Scientist: The target is FrzA from Myxococcus xanthus: MAPDRALAAQARPEQEFFCFRVGDLRLGVPSENVLEVLRAGLLTPLPRTPSFIMGVTGHRGEVLPVLDLLRFLSKGEARIGPRTRLFVGVTGSYVAGVVADTVLGLRRIPVADILPPPLGGDAAAEHLLGVVQASGNQEAINLLNFSKLLQTARQRAVAR

The starting minibinder is: MKKYTKEQREELKKLLKKLAELMPGSTNKKRINPFLFDLIMKIYPDPEIGLKEFKEFVEELKK

Backbone model:
Amino acid sequence: MAPDRALAAQARPEQEFFCFRVGDLRLGVPSENVLEVLRAGLLTPLPRTPSFIMGVTGHRGEVLPVLDLLRFLSKGEARIGPRTRLFVGVTGSYVAGVVADTVLGLRRIPVADILPPPLGGDAAAEHLLGVVQASGNQEAINLLNFSKLLQTARQRAVAR
Amino acid sequence: MKKYTKEQREELKKLLKKLAELMPGSTNKKRINPFLFDLIMKIYPDPEIGLKEFKEFVEELKK
């Protein structure tokens, strides 16, 4: 009647994140928010939009707004170069491109390993689900609440 | 004059034509992104005129 230790270990929930770097930030978003990854092409600027709207690009018969997360989080500004990627982020019916300097890949993270964001006055922390500390060969990463981030970005873009 | 300036209307038309150039291929597959729609309506704050110009843009895409 030994307990099933393998089954108990398999019961620990995990969540999958699409991980990337932009500027000095290592970020993850829930994989269900990411439809695909593209090469970043030329963007068409939009007049009279906040600086975190880099412009628009065409994809699969749709024109997508493209977000600069560094400007949105007040952490610098994203740059587009030959190796720059763009991931197509989605929440509900809202779809936008997001600039990534480097795609780090998919990572499954035990929910128990996700720590609360650090306390502080940094407004960027309001967009975090949590943080994951460095461990072994894995570097630390900040996990975004992408649905909240995109909702806030929309609200700011149409305000005033 | 009190709704939408001539300059604002022409600027919107130029923007929409430029956006149409970003959607090559089958006209039957073109979609209007809701976030883009929100941005366009904010850029041109007369929603009656903005919606009219946007509807003409959609019709041009079908050609």

Where do they meet?

Colleague: Every structure and effect on binding here is a computed estimate, not a measurement. The binder's second helix lays Phe35, Leu36 and Leu39 on a hydrophobic patch that includes FrzA's Leu46, Val63 and Pro65. Its first helix and the following loop sit alongside, and FrzA's charged Arg48, Glu62 and Arg154 border the site.

Scientist: In the binder, should the combination Leu15 to Ala, Lys29 to Thr and Pro34 to Leu be avoided?

Colleague: Yes, predicted binding drops sharply, with no reliable placement on FrzA. In the baseline, Leu15 touches target Leu46, Pro34 touches target Tyr94, and Lys29 has no steady partner. Lost packing is plausible, but no single change can be blamed.

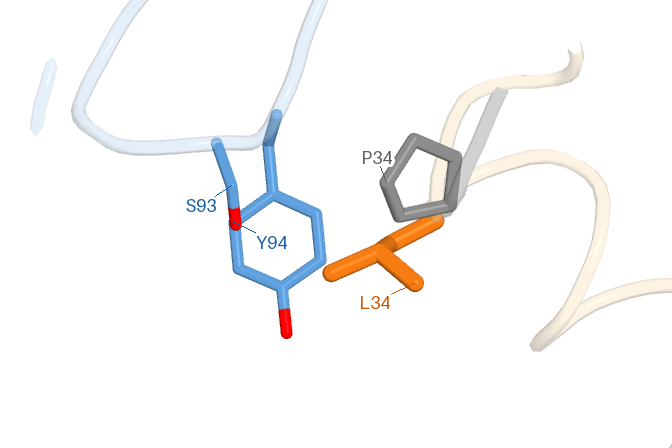
Pro34 to Leu near target Ser93 and Tyr94, with the old side chain gray, the new one orange and target residues blue. Throughout, dashed lines are the polar contacts of just the one model drawn; the text follows the consensus of the predictions, so the two can differ.

Scientist: Up, down or flat: what about Leu15 to Ile, Met23 to Lys and Lys42 to Leu?

Colleague: Far down, by prediction. The original residues meet FrzA's Leu46, Val63 and Val158 through Arg160, respectively. The mutant has no convincing pose, perhaps because three contact points are disturbed together.

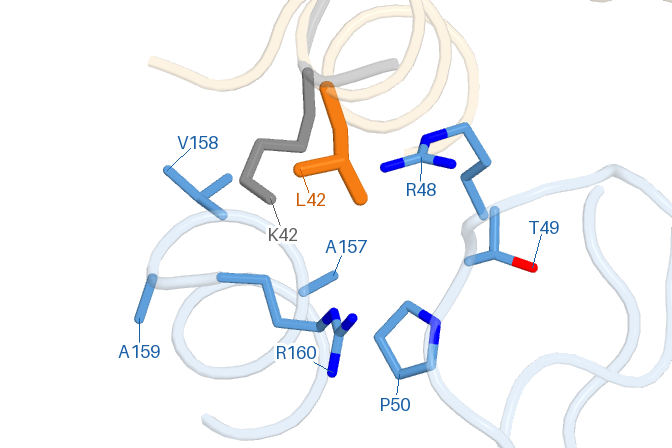
Lys42 to Leu near target Arg48 and Ala157 through Arg160.

Scientist: How does binding shift, if at all, with Glu11 to Asp?

Colleague: It isn't expected to shift. The shorter acid on the first helix keeps the salt bridge to target Arg48. Elsewhere, binder Asn33 loses target Glu62 while binder Leu22 gains target Val56. The baseline stays.

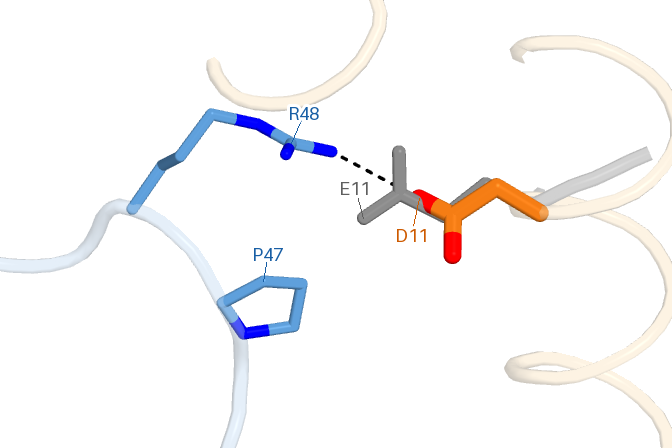
Glu11 to Asp beside target Pro47 and Arg48.

Scientist: What would you anticipate from Leu36 to Gln?

Colleague: A steep predicted decline, with no dependable pose. Leu36 rests against target Val63, and a polar amide probably suits that greasy surface poorly, since it must shed water without finding good hydrogen-bond partners.

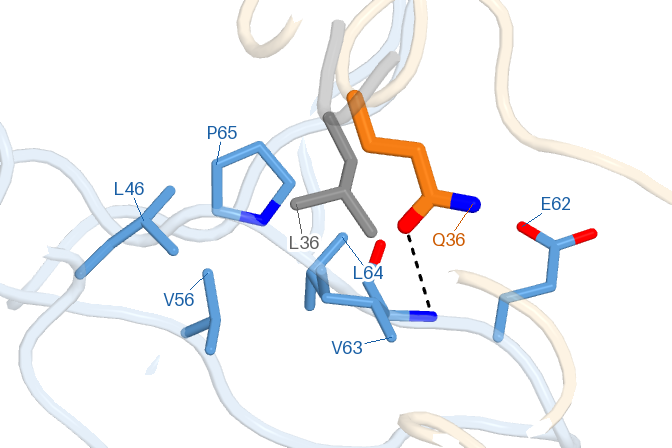
Leu36 to Gln near target Leu46, Val63 and Pro65.

Scientist: Should I steer clear of Asn33 to Ile?

Colleague: Yes, modelled binding falls a long way. From the binder's loop, Asn33 hydrogen-bonds to FrzA's Glu62 and the backbone of its Val95. An isoleucine side chain can do neither, which may explain why the mutant cannot be placed confidently.

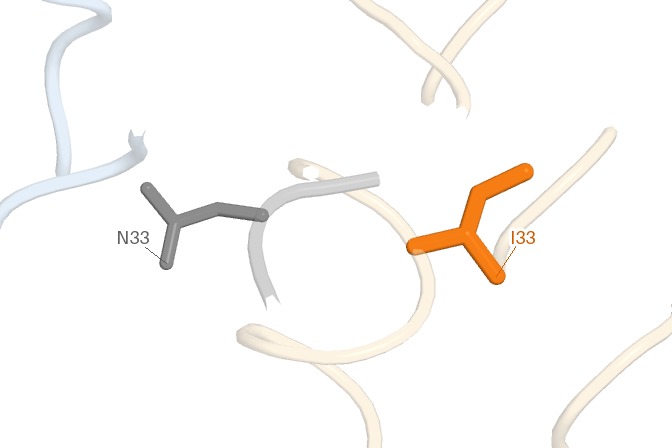
Asn33 to Ile, with the old binder overlaid on the new pose and no target residue close enough to draw.

Scientist: Is it up, down or flat for Pro34 to Phe, Phe35 to Asp and Asp38 to Arg?

Colleague: Down heavily in the prediction, with no trustworthy pose. Pro34 meets target Tyr94, Phe35 nestles among target Ile53, Pro65, Leu67, Ala96 and Leu150, and Asp38 pairs with target Arg154. Burying an acid or facing arginine with arginine could each hurt.

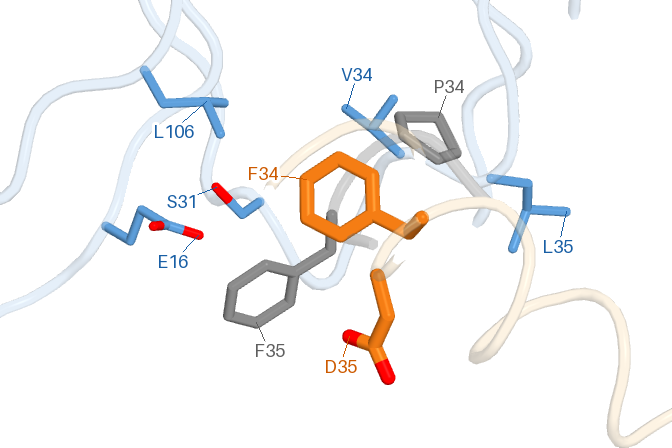
Phe35 to Asp and Pro34 to Phe, with the old binder overlaid on the new pose, near target Glu16, Val34 and Leu35.

Scientist: Can you tell me how binding shifts with Lys42 to Glu?

Colleague: It is predicted to shift downward, and the pose becomes uncertain. Lys42, on the second helix, touches target Val158 and hydrogen-bonds to the backbone of target Ala159 and Arg160. A negative charge may be unwelcome near those backbone oxygens.

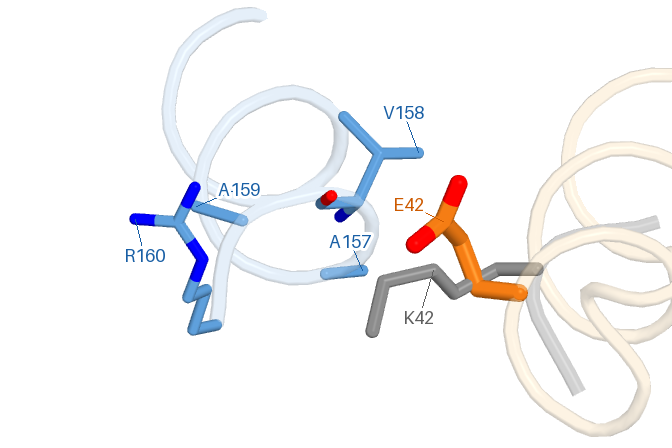
Lys42 to Glu beside target Ala157 through Arg160.

Scientist: If you tried Arg31 to Gln with Phe35 to Tyr, what would you expect?

Colleague: A large decline in computed binding, without a reliable pose. Arg31 only grazes target Gly61 and Glu62, whereas Phe35 fills a hydrophobic pocket. I suspect tyrosine's added hydroxyl, though the changes aren't separated.

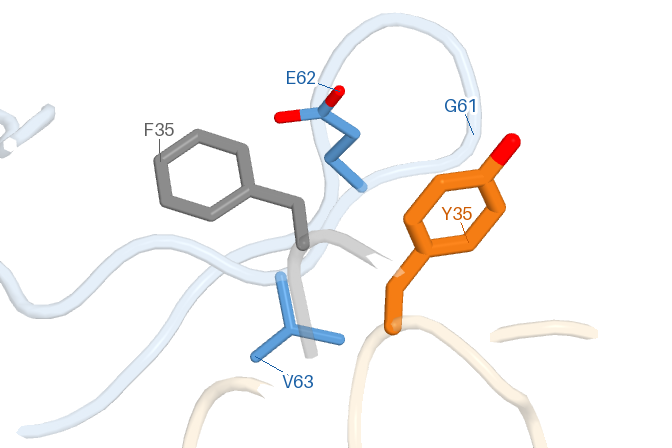
Phe35 to Tyr, with the old binder overlaid on the new pose, near target Gly61, Glu62 and Val63.

Scientist: Is Met23 to Lys with Arg31 to Lys and Pro34 to Asn something to avoid?

Colleague: Yes, predicted binding drops and the placement is unclear. Met23 and Pro34 offer nonpolar surfaces to target Val63 and Tyr94, and polar replacements may fit less well. The swap at the peripheral Arg31 keeps its charge.

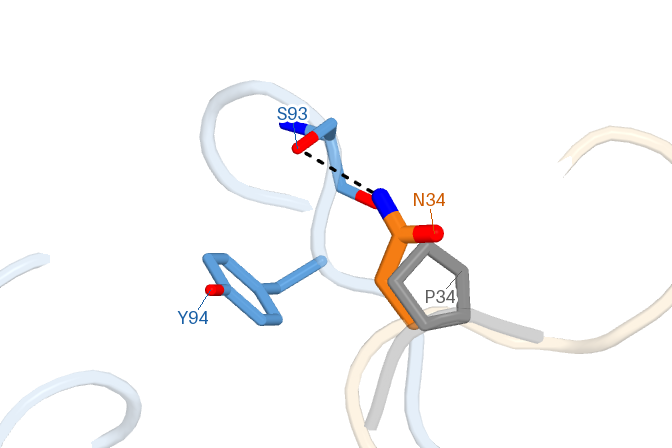
Pro34 to Asn beside target Ser93 and Tyr94.

Scientist: Up, down or flat for Asn33 to Arg plus Ile43 to Trp?

Colleague: Flat, as modelled. Arg33 forms a salt bridge with target Glu62. Ile43 touches target Pro47 and Thr49, while the larger Trp43 reaches FrzA's Arg48 through Pro50, Ala157 and Arg160. But the binder moves, and its Glu11, Leu15 and Lys18 lose contacts. Gains and losses seem to cancel, so neither change is kept.

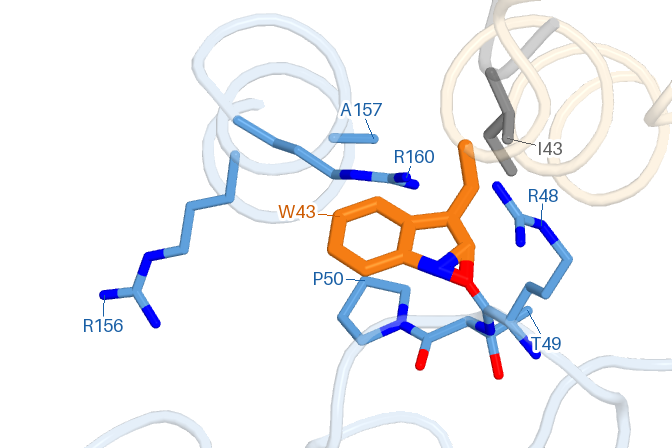
Ile43 to Trp, with the old binder overlaid on the new pose, near target Arg48, Pro50 and Arg160.

Scientist: Does binding shift with Leu51 to Lys?

Colleague: No real shift is predicted. Neither residue steadily touches FrzA from this spot on the third helix. Elsewhere, the salt bridges to target Arg48 and Arg154 go, while binder Lys42 gains a hydrogen bond to target Arg48's backbone. The starting design remains the baseline.

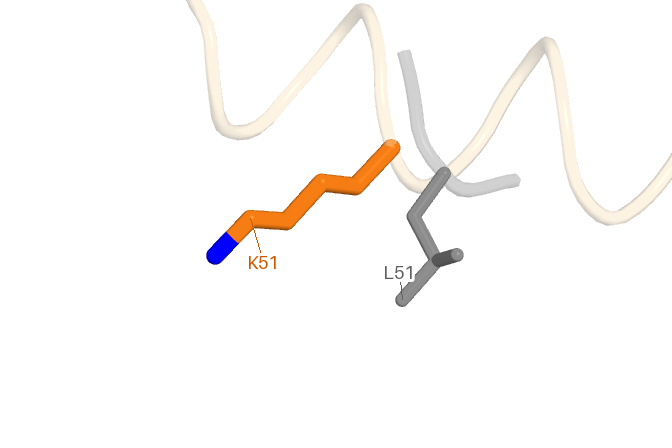
Leu51 to Lys, with no target residue close enough to draw.

Scientist: What do you anticipate for Met23 to Lys alone?

Colleague: A decline in predicted binding, with no settled pose. In the baseline, this loop methionine lies against target Val63. Lysine is similarly long, but its charged tip probably suits that nonpolar neighbor badly.

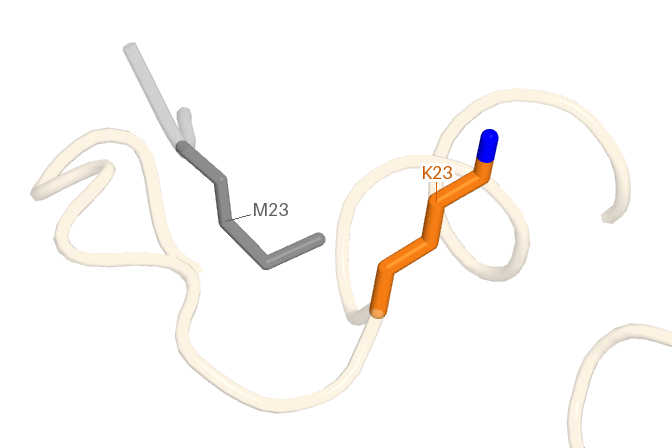
Met23 to Lys, with the old binder overlaid on the new pose and no target residue within drawing range.

Scientist: Should Asp46 to Asn be avoided?

Colleague: No, it boosts predicted binding and becomes the baseline. It removes a negative charge from the loop after the second helix, but neither residue has a steady target partner. Binder Glu11 and Lys18 even lose contacts, so the interface doesn't explain the gain.

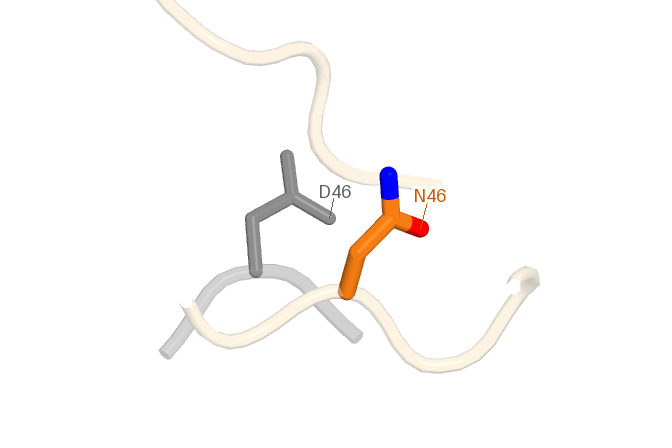
Asp46 to Asn, with no target residue near enough to show.

Scientist: Up, down or flat: how does Lys30 to Ile with Asn33 to Tyr affect binding?

Colleague: Down, by prediction. Ile30 reaches target Val63, where Lys30 has no regular contact. Tyr33 still hydrogen-bonds to target Glu62 but trades asparagine's bond to the target Val95 backbone for packing. Binder Phe35 also loses target Ile53 and Ala157, so the additions may cost more than they bring.

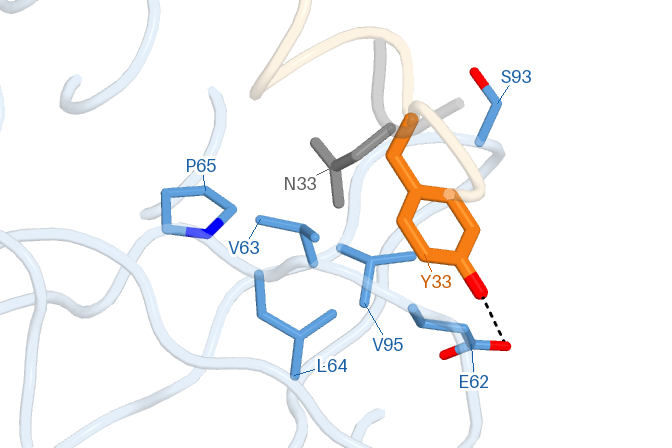
Asn33 to Tyr near target Glu62, Leu64 and Val95.

Scientist: Which way, if any, does binding shift with Lys30 to Thr, Asn33 to Thr and Pro34 to Gln?

Colleague: Sharply downward in the computation, with no credible pose. Lys30 has no steady contact to lose, so disturbing Asn33's hydrogen bonds or Pro34's fit against target Tyr94 seems the likelier cause.

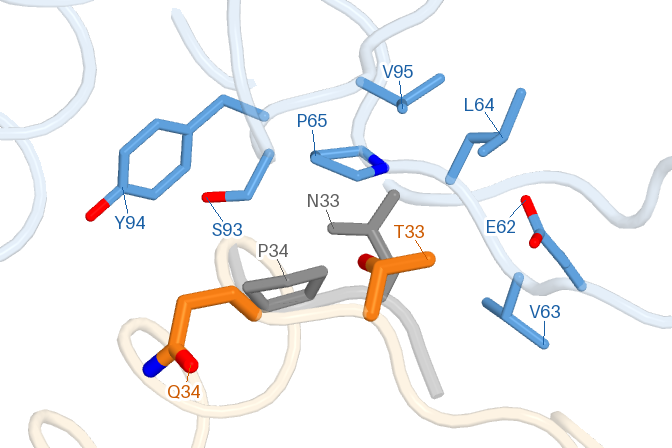
Asn33 to Thr and Pro34 to Gln near target Glu62, Tyr94 and Val95.

Scientist: What would you expect from Leu19 to Tyr with Asn33 to Val?

Colleague: A large predicted decline, with the placement unresolved. Leu19, on the first helix, touches target Val63, where a hydroxyl may fit poorly. Val33 lacks asparagine's hydrogen-bonding group and, like isoleucine and threonine, branches close to the backbone, which could strain the loop.

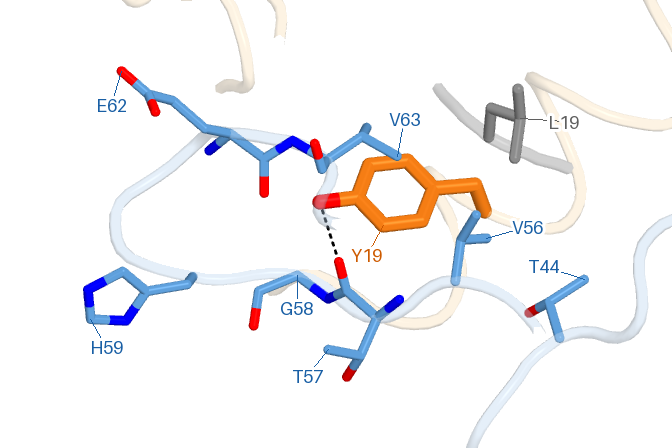
Leu19 to Tyr near target Thr44, Val56 and Val63.

Scientist: Should I avoid combining Lys30 to Ser, Phe35 to Tyr and Asp38 to Ser?

Colleague: Yes, computed binding drops steeply and no firm pose emerges. Lys30 lacks a steady partner, but Tyr35 again brings a hydroxyl to the pocket position, and serine cannot replace Asp38's salt bridge with target Arg154. Either could matter.

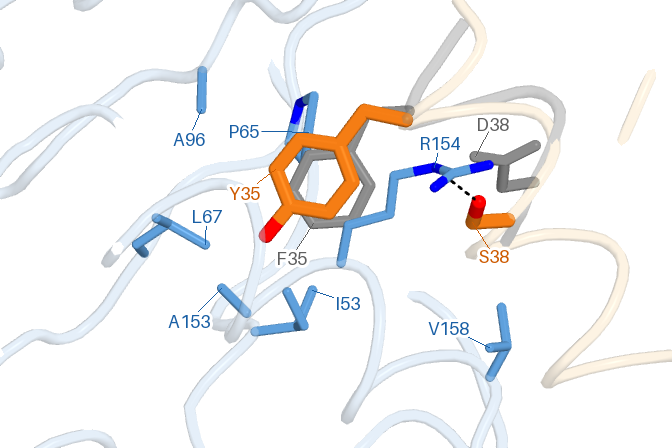
Phe35 to Tyr and Asp38 to Ser near target Ile53, Pro65 and Arg154.

Scientist: Up, down or flat for Leu19 to Phe, Arg31 to Pro and Ile49 to Phe?

Colleague: Up, as predicted, and all three enter the baseline. Phe19 keeps leucine's contact with target Val63 and adds target Leu46 and Val56. Pro31 gives up the links Arg31 has by now to target Glu62 and Ser93, but may stiffen the loop. Position 49, on the third helix, has no steady contact before or after. The credit can't be divided.

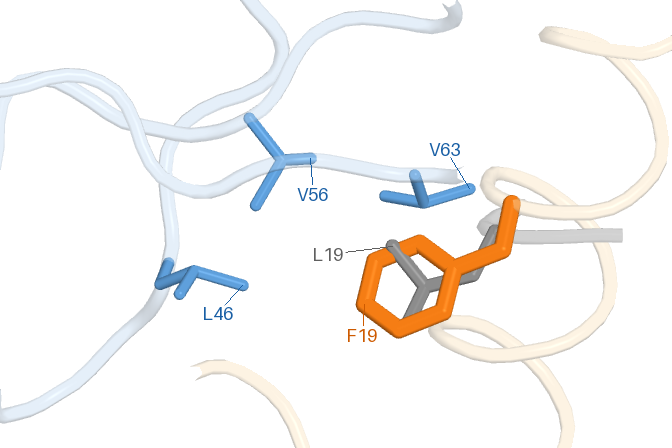
Leu19 to Phe beside target Leu46, Val56 and Val63.

Scientist: How does binding shift with Phe19 to Leu and Lys42 to Gly?

Colleague: It is predicted to shift upward, and both changes are kept. Leu19 only brushes target Val63, giving up phenylalanine's wider contact. Gly42 loses lysine's contact with target Val158 but bonds backbone to backbone with target Ala159. The binder repositions, its Met23 gaining target Val56 and Thr57 and its Gly25 bonding to target His59. Smaller side chains may permit this new fit.

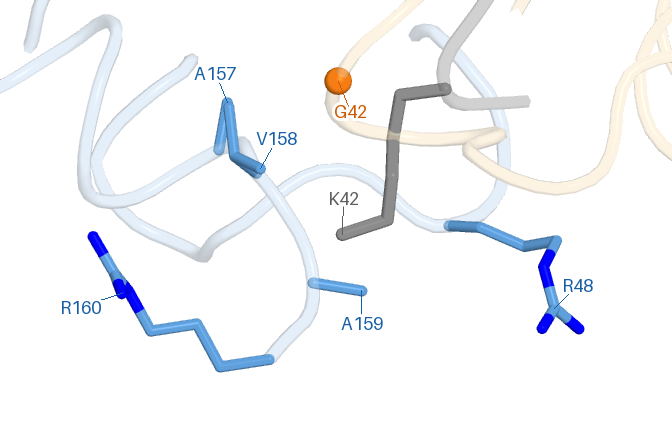
Lys42 to Gly near target Arg48, Val158 and Ala159.

Scientist: Which design is best overall?

Colleague: That mutant: MKKYTKEQREELKKLLKKLAELMPGSTNKKPINPFLFDLIMGIYPNPEFGLKEFKEFVEELKK

It carries Arg31 to Pro, Lys42 to Gly, Asp46 to Asn and Ile49 to Phe. It is predicted to be far better than the start, with moderate confidence in its interface.

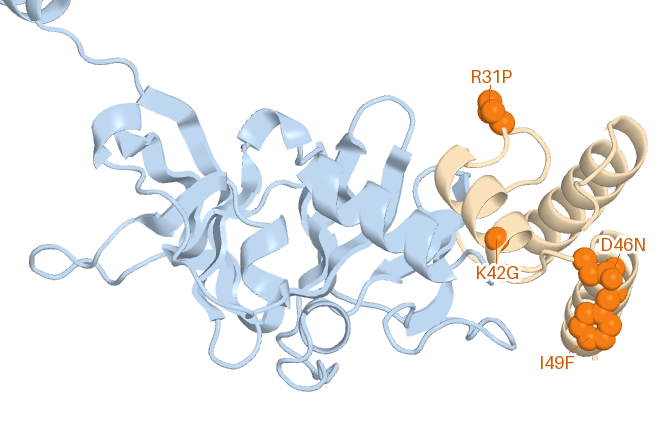
The whole final complex, with FrzA pale blue, the binder pale orange and side chains that differ from the start as orange spheres.

Scientist: So what does FrzA want from a binder?

Colleague: The predictions favor a nonpolar center, with binder Met23, Phe35, Leu36 and Leu39 covering the surface around target Val63 and Pro65, and binder Pro34 against target Tyr94. Around it, they favor Asn33 hydrogen-bonding to target Glu62 and nearby backbone, and Asp38 facing target Arg154. The best design adds backbone hydrogen bonds from its Gly25, Thr27, Gly42 and Ile43, and rests its Phe49 on target Arg48. Neutral Asn46 helps for reasons the contacts don't reveal, while Pro31, Gly42 and Phe49 are supported only in combinations.

On the binder, the predictions disfavor lysine at 23, glutamine at 36, isoleucine at 33 and glutamate at 42. Less directly, they argue against other beta-branched residues at 33, replacing Pro34 or Asp38, and making position 35 more polar. Extra contacts from bulkier residues don't reliably improve predicted binding.